Student: The target is a TFIIB-type zinc ribbon-containing protein from Bacillales.

Target sequence: MASIMYAIQCPSCGRSAYVDDYYKTDEKYIFCGVCGYYSTKTIEKYTENSFKYKEEECEGHGMFVLENKDGNCKKVKLSDSLTDEQLEELMESLMEENVNQEKSYLMSFKNGEFTILFGNPPEHFQLSFEEYRKKMIAKYGAPEYGFMVPIER

Starting minibinder: STKREQIIAMLESLIEQVADYAGRKMARLARIIAESGGEERRRAIREFFRTRRLAANAIRIFEDRIRELLQ

Tutor: All the structures and outcomes we discuss are computed predictions, not laboratory measurements.

Student: With the starting design as the reference, what do Tyr21→Lys and Asn57→Ile do to the binder?

Tutor: Computed binding goes down sharply. In the reference, Tyr21 on the binder's first helix lies against target Asp84, Leu87, Glu88 and Met91 and hydrogen-bonds to Glu88. Asn57, on the second helix, bonds to the backbone of target Leu94. The variant has no reliable placement, and either loss could be responsible.

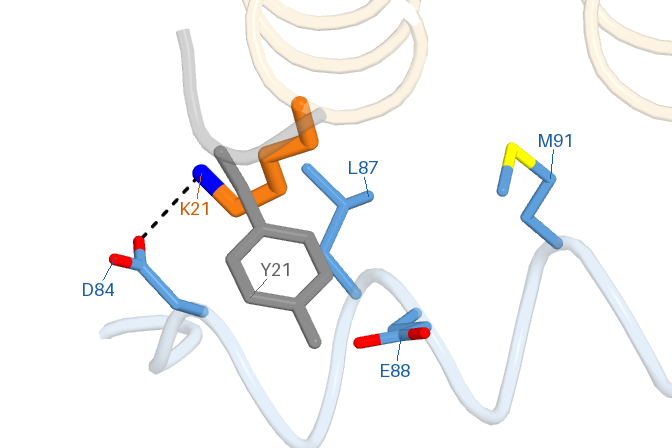
Tyr21→Lys beside target Asp84, Leu87, Glu88 and Met91, with the old side chain gray, the new one orange and target residues blue. Each close-up shows one of several predicted models, with close polar atoms joined by dashes; the discussion ignores those that don't recur across predictions.

Student: What about Leu14→Phe with Phe62→Ala?

Tutor: This ranks far worse, and its binding mode is uncertain. Binder Leu14 only grazes the target, whereas Phe62 rests on target Leu90, Leu94 and Phe118. Alanine probably leaves that hydrophobic patch uncovered, though the added bulk at 14 may also hurt.

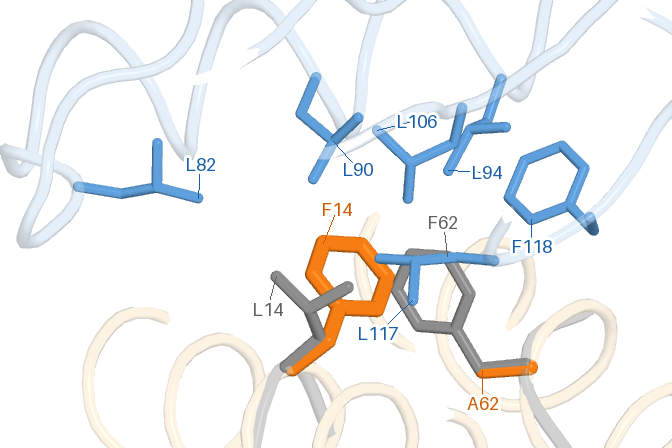
Leu14→Phe and Phe62→Ala overlaid on the reference pose, near target Leu90, Leu94, Leu106 and Phe118.

Student: And Ile7→Leu with Leu14→Ile?

Tutor: The predicted effect is negative. Leu7 still meets target Thr115 and Leu117, and Ile14 remains marginal, but binder Lys3 and Met10 lose contact with Thr115. Different branching may shift how the first helix sits.

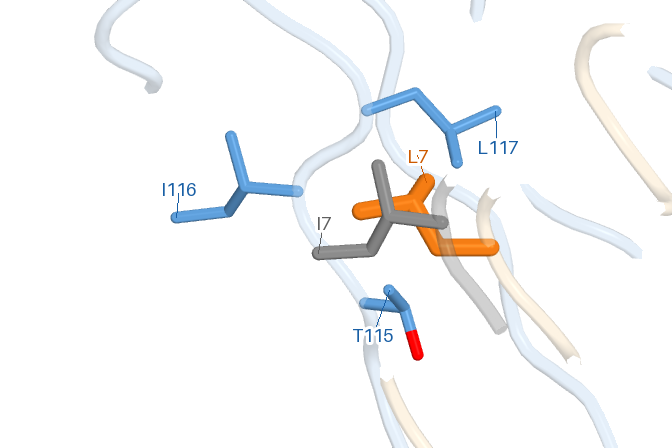
Ile7→Leu beside target Thr115, Ile116 and Leu117.

Student: How do Met10→Glu and Met26→Arg fare?

Tutor: They rank better, and this variant becomes the reference. Met10 lay against target Thr115 and Leu117. Glu10 keeps the Leu117 contact, hydrogen-bonds to target Ser108 and forms a salt bridge with Lys110. Binder Gln6 also gains a hydrogen bond to target Thr115. Position 26 has no lasting contact either way, so glutamate's polar pairing is the likelier cause, though it isn't isolated.

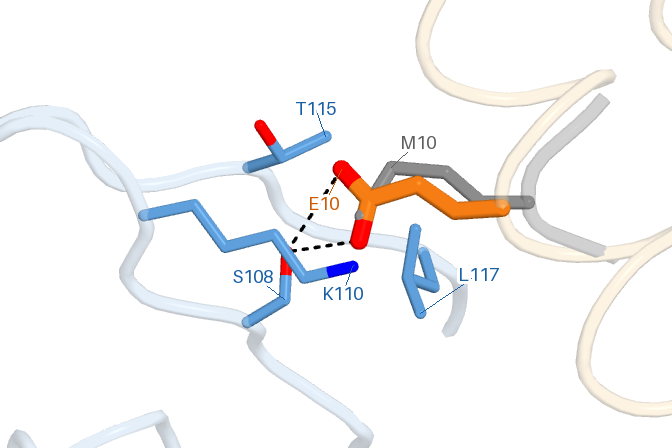
Met10→Glu among target Ser108, Lys110, Thr115 and Leu117.

Student: What happens with Val18→Ile and Lys25→Ala?

Tutor: The pair is predicted to be strongly deleterious, leaving no dependable model of the complex. Val18 touches target Met91, where a larger side chain may not fit. Alanine also removes the salt bridge from Lys25 to target Glu88, and this variant can't separate the two effects.

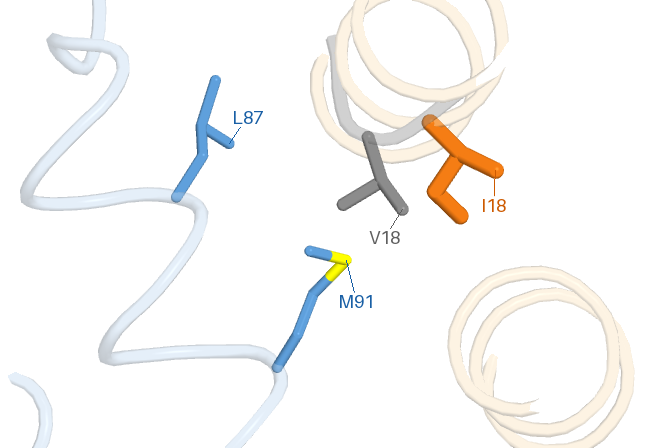
Val18→Ile overlaid on the reference pose, beside target Leu87 and Met91.

Student: And Glu10→Tyr with Tyr21→Leu?

Tutor: Computed binding drops steeply. Tyr10 reaches the backbone of target Ser79 but gives up Ser108 and Lys110. Leu21 still contacts target Asp84, Leu87 and Met91, but has no hydroxyl to offer Glu88. Binder Lys3 and Gln6 also lose their hydrogen bonds to target Thr115. The polar losses seem to outweigh the gains, which include a bond from binder Gln17 to the backbone of target Asp80.

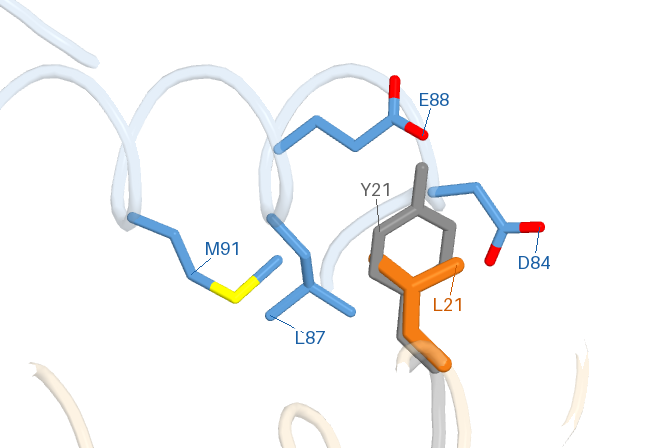
Tyr21→Leu beside target Asp84, Leu87, Glu88 and Met91.

Student: On the second helix, what about Asn57→Leu and Ile61→Asn?

Tutor: That variant ranks far worse. Asn61 takes over the hydrogen bond that Asn57 made to the backbone of target Leu94. However, isoleucine's packing on Leu94 is gone, and Leu57 doesn't maintain the contact with target Met95. Relocating the bond apparently can't make up for the lost packing.

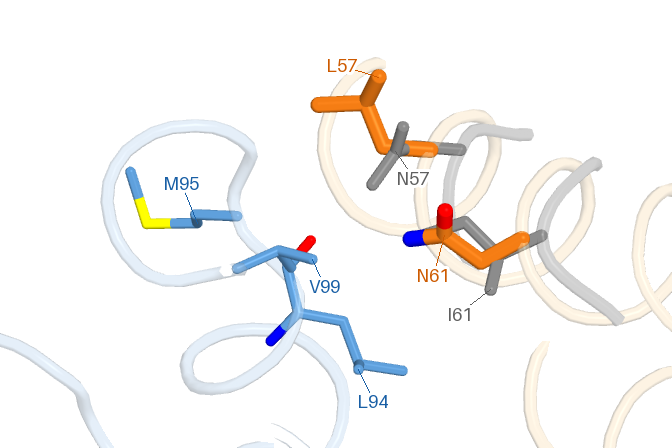
Asn57→Leu and Ile61→Asn near target Leu94, Met95 and Val99.

Student: What do Gly23→Glu and Ala56→Arg give?

Tutor: Computed binding goes up, so both enter the reference. The contacts don't explain it: neither position engages the target steadily before or after, and binder Lys3 loses its salt bridge to target Glu113. Replacing glycine might stabilize the first helix, but that is conjecture.

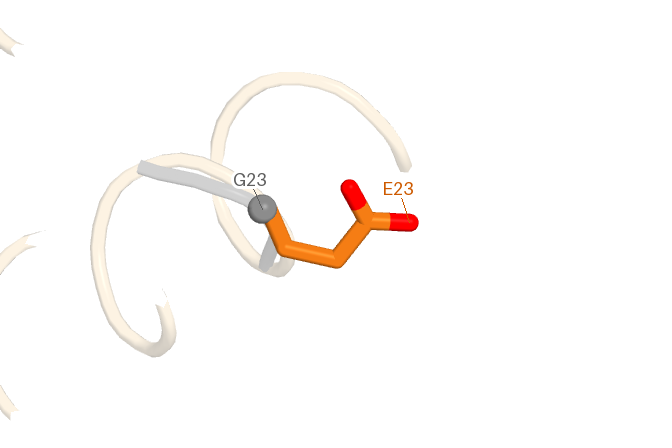
Gly23→Glu, with no target residue near enough to draw.

Student: How about Glu10→Gln with Val18→Trp?

Tutor: The predicted effect is strongly negative, and the binder can't be placed with certainty. Glutamine lacks the charge that pairs Glu10 with target Lys110, while tryptophan may be too large for valine's spot against target Met91.

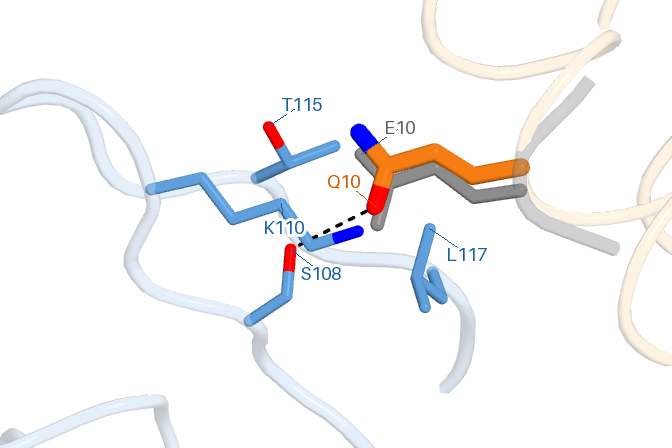
Glu10→Gln among target Ser108, Lys110, Thr115 and Leu117.

Student: And Glu39→Arg with Leu54→Lys?

Tutor: This ranks worse. Position 39 has no stable contact in either form. Lys54 keeps leucine's contacts with target Met91, Glu92 and Met95 and adds salt bridges to Glu88 and Glu92, but binder Arg50 loses its own bridge to Glu88. The lysine may compete with Arg50 while putting a charge against nonpolar methionines.

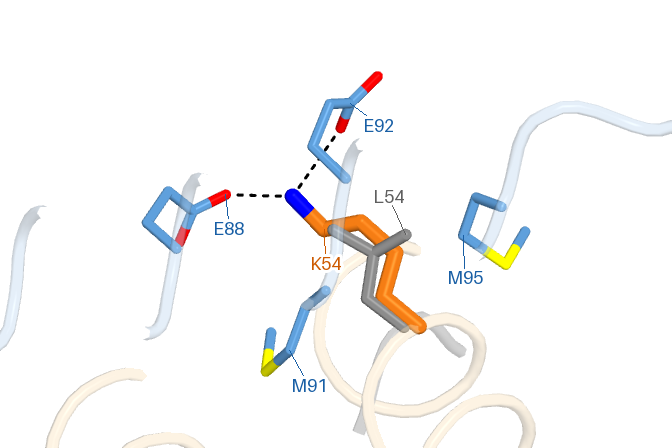
Leu54→Lys beside target Glu88, Met91, Glu92 and Met95.

Student: What if Glu10→Trp accompanies Val18→Trp?

Tutor: Computed binding falls a long way, with no trustworthy bound arrangement. Trp10 can't reproduce the salt bridge to target Lys110, and Trp18 may again crowd target Met91. Both Trp18 variants also remove Glu10, so the blame stays unresolved.

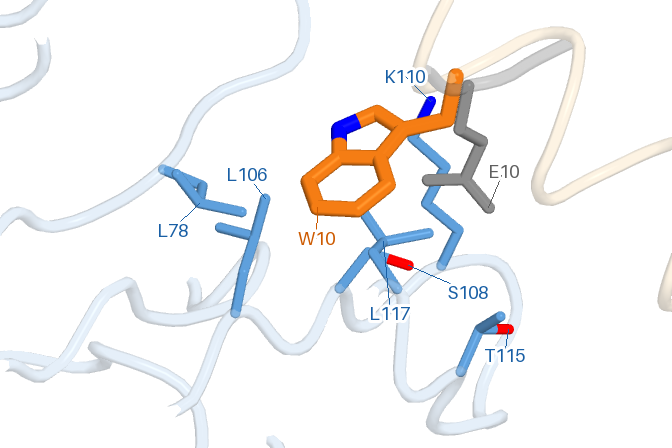
Glu10→Trp overlaid on the reference pose, near target Leu106, Ser108, Lys110 and Leu117.

Student: What comes of the charge reversals Glu47→Lys and Arg65→Glu?

Tutor: They are predicted to be deleterious. Lys47 removes a like-charge approach to target Glu88 but finds no steady partner. Arg65 hydrogen-bonded to the backbone of target Leu117 and leaned on Phe118, whereas Glu65 hardly reaches either. Binder Gln6 and Arg50 also lose their links to target Thr115 and Glu88, respectively. These losses plausibly exceed any relief from repulsion.

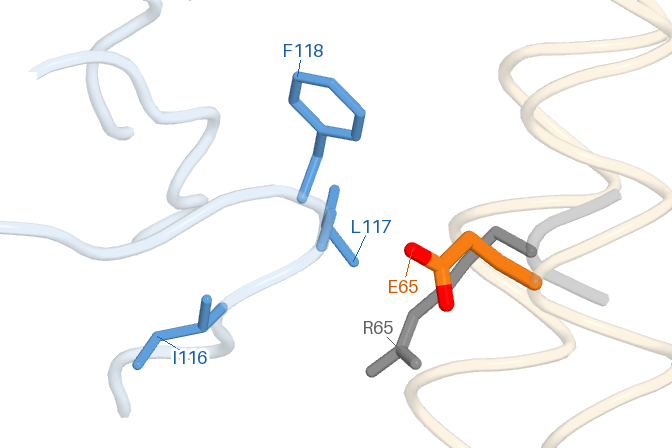
Arg65→Glu beside target Ile116, Leu117 and Phe118.

Student: And Thr2→Ser with Lys25→Glu?

Tutor: The pair is predicted to be beneficial and is carried into the reference. Position 2 has no persistent contact before or after, and Glu25 gives up lysine's salt bridge to target Glu88, so the contacts offer no reason for the gain. The bridge does look dispensable, which points suspicion at Val18→Ile in its earlier pairing with Lys25→Ala.

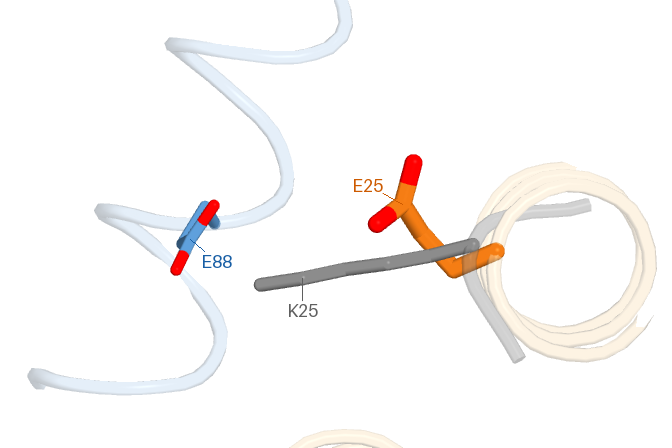
Lys25→Glu near target Glu88.

Student: How do Gln6→Phe and Arg65→Trp compare?

Tutor: They rank far worse, and no clear binding mode emerges. Gln6 hydrogen-bonds to target Thr115, and Arg65 to the backbone of target Leu117. Bulky rings are probably poor substitutes for flexible polar side chains along this target strand.

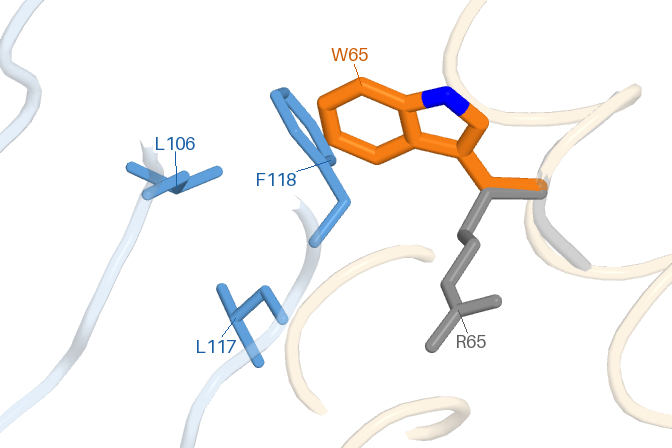
Arg65→Trp overlaid on the reference pose, near target Leu106, Leu117 and Phe118.

Student: What about Ile61→Met with Phe62→Val?

Tutor: Computed binding goes down greatly, and the variant's position is unresolved. Both original residues press on target Leu94, and Phe62 also meets target Phe118. The replacements are still hydrophobic, so size and shape seem to matter here too.

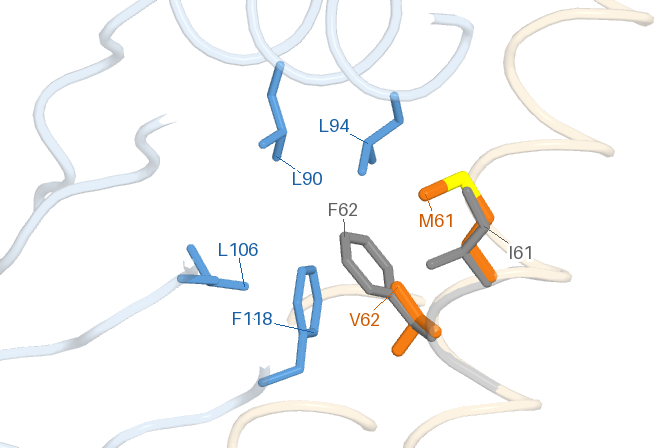
Ile61→Met and Phe62→Val overlaid on the reference pose, near target Leu90, Leu94, Leu106 and Phe118.

Student: And Tyr21→Gly with Arg65→Val?

Tutor: The predicted effect is large and negative, without a credible complex to inspect. Glycine strips away the side chain that covers target Leu87 and Met91 and bonds to Glu88, and it may loosen the helix. Valine's side chain can't donate arginine's hydrogen bond to target Leu117.

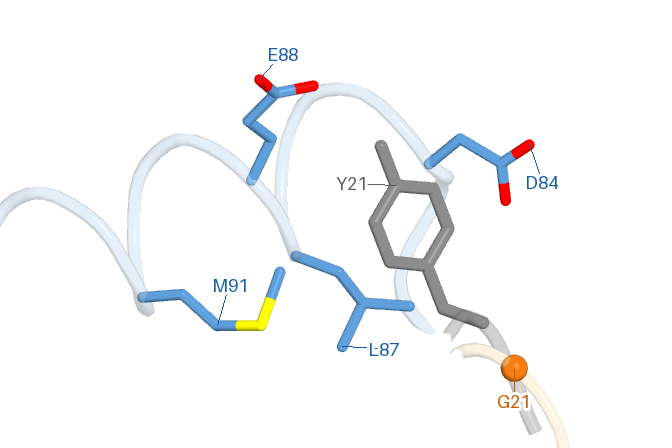
Tyr21→Gly overlaid on the reference pose, beside target Asp84, Leu87, Glu88 and Met91.

Student: What do Glu10→Ala and Glu47→Ala do?

Tutor: They rank far worse, with no settled placement. In the current reference, Glu10 no longer shows the salt bridge, but still bonds to target Ser108 and lies against Lys110 and Leu117. Alanine is probably too short and nonpolar for that role. Removing Glu47's charge near target Glu88 doesn't rescue the pair.

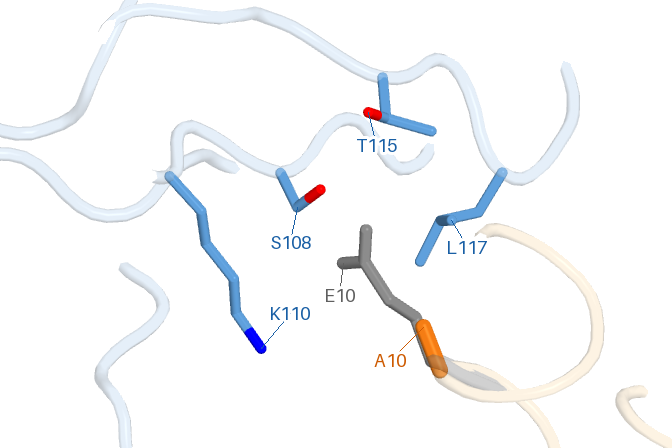
Glu10→Ala overlaid on the reference pose, among target Ser108, Lys110, Thr115 and Leu117.

Student: How about Ile7→Tyr and Arg53→His?

Tutor: These are predicted to be highly deleterious, and the new contacts can't be read reliably. Ile7 fits against target Thr115 and Leu117, where tyrosine may be too bulky. Arg53 lies along target Met95, which the shorter histidine may miss.

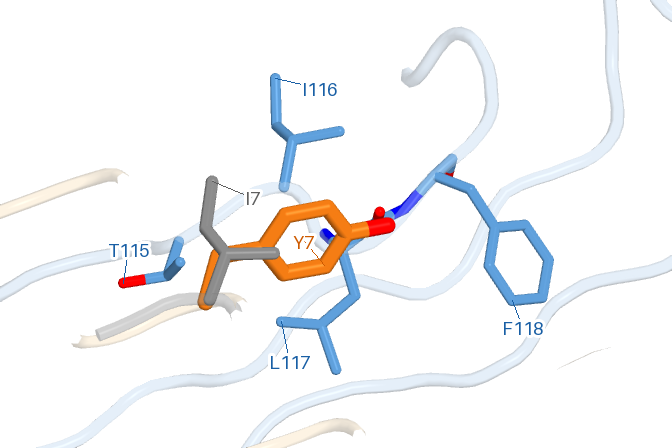
Ile7→Tyr overlaid on the reference pose, beside target Thr115, Ile116, Leu117 and Phe118.

Student: And Glu10→Phe with Arg24→Leu?

Tutor: Computed binding is much lower, and the bound orientation is in doubt. Phenylalanine can't keep Glu10's hydrogen bond to target Ser108, nor leucine Arg24's salt bridge to target Asp84. Either polar loss could matter.

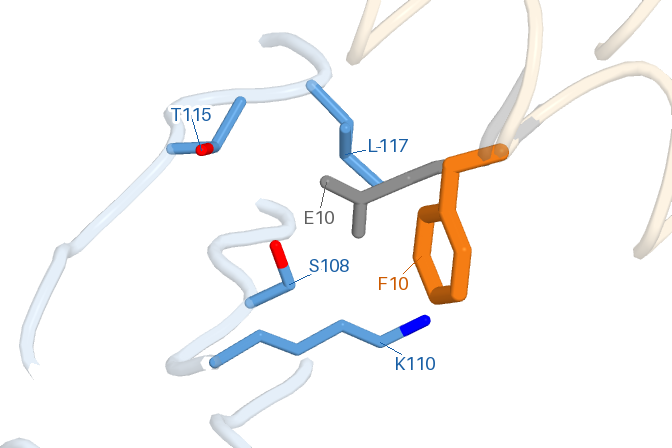
Glu10→Phe overlaid on the reference pose, among target Ser108, Lys110, Thr115 and Leu117.

Student: Which design ranks best overall?

Tutor: The one carrying Thr2→Ser, Met10→Glu, Gly23→Glu, Lys25→Glu, Met26→Arg and Ala56→Arg. It ranks far better than the start, and its interface is predicted with confidence.

Its sequence: SSKREQIIAELESLIEQVADYAERERARLARIIAESGGEERRRAIREFFRTRRLARNAIRIFEDRIRELLQ

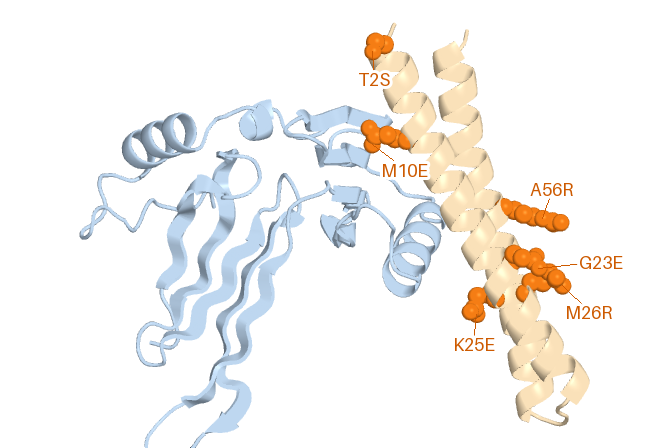
The final complex, with the target pale blue, the binder pale orange and side chains that differ from the start as orange spheres.

Student: So what does this target want from a binder?

Tutor: The predictions favor closely fitted hydrophobic contacts bordered by hydrogen bonds, though paired substitutions make each position's preference an inference.

Against the target's strands, they favor binder Ile7 on target Thr115 and Leu117, and glutamate at 10 reaching target Ser108 and Lys110. Flexible polar side chains at binder positions 3, 6 and 65 supply hydrogen bonds along the strand bearing Thr115 and Leu117.

Against the target's helix, they favor binder Tyr21 for both ring and hydroxyl, with compact Val18 and nonpolar Leu54 on target Met91. Binder Asn57 bonds to the backbone of target Leu94, while binder Ile61 and the large ring of Phe62 pack against that leucine. Binder Arg24 and Arg50 complement target Asp84, Glu88 and Glu92.

The predictions argue against enlarging binder positions 7 or 18, shrinking 62, charging 54, or replacing Glu10, Tyr21 or Arg65. They also discourage judging a design by its salt bridges alone, since one variant adds some and ranks worse, while others lose one and rank better.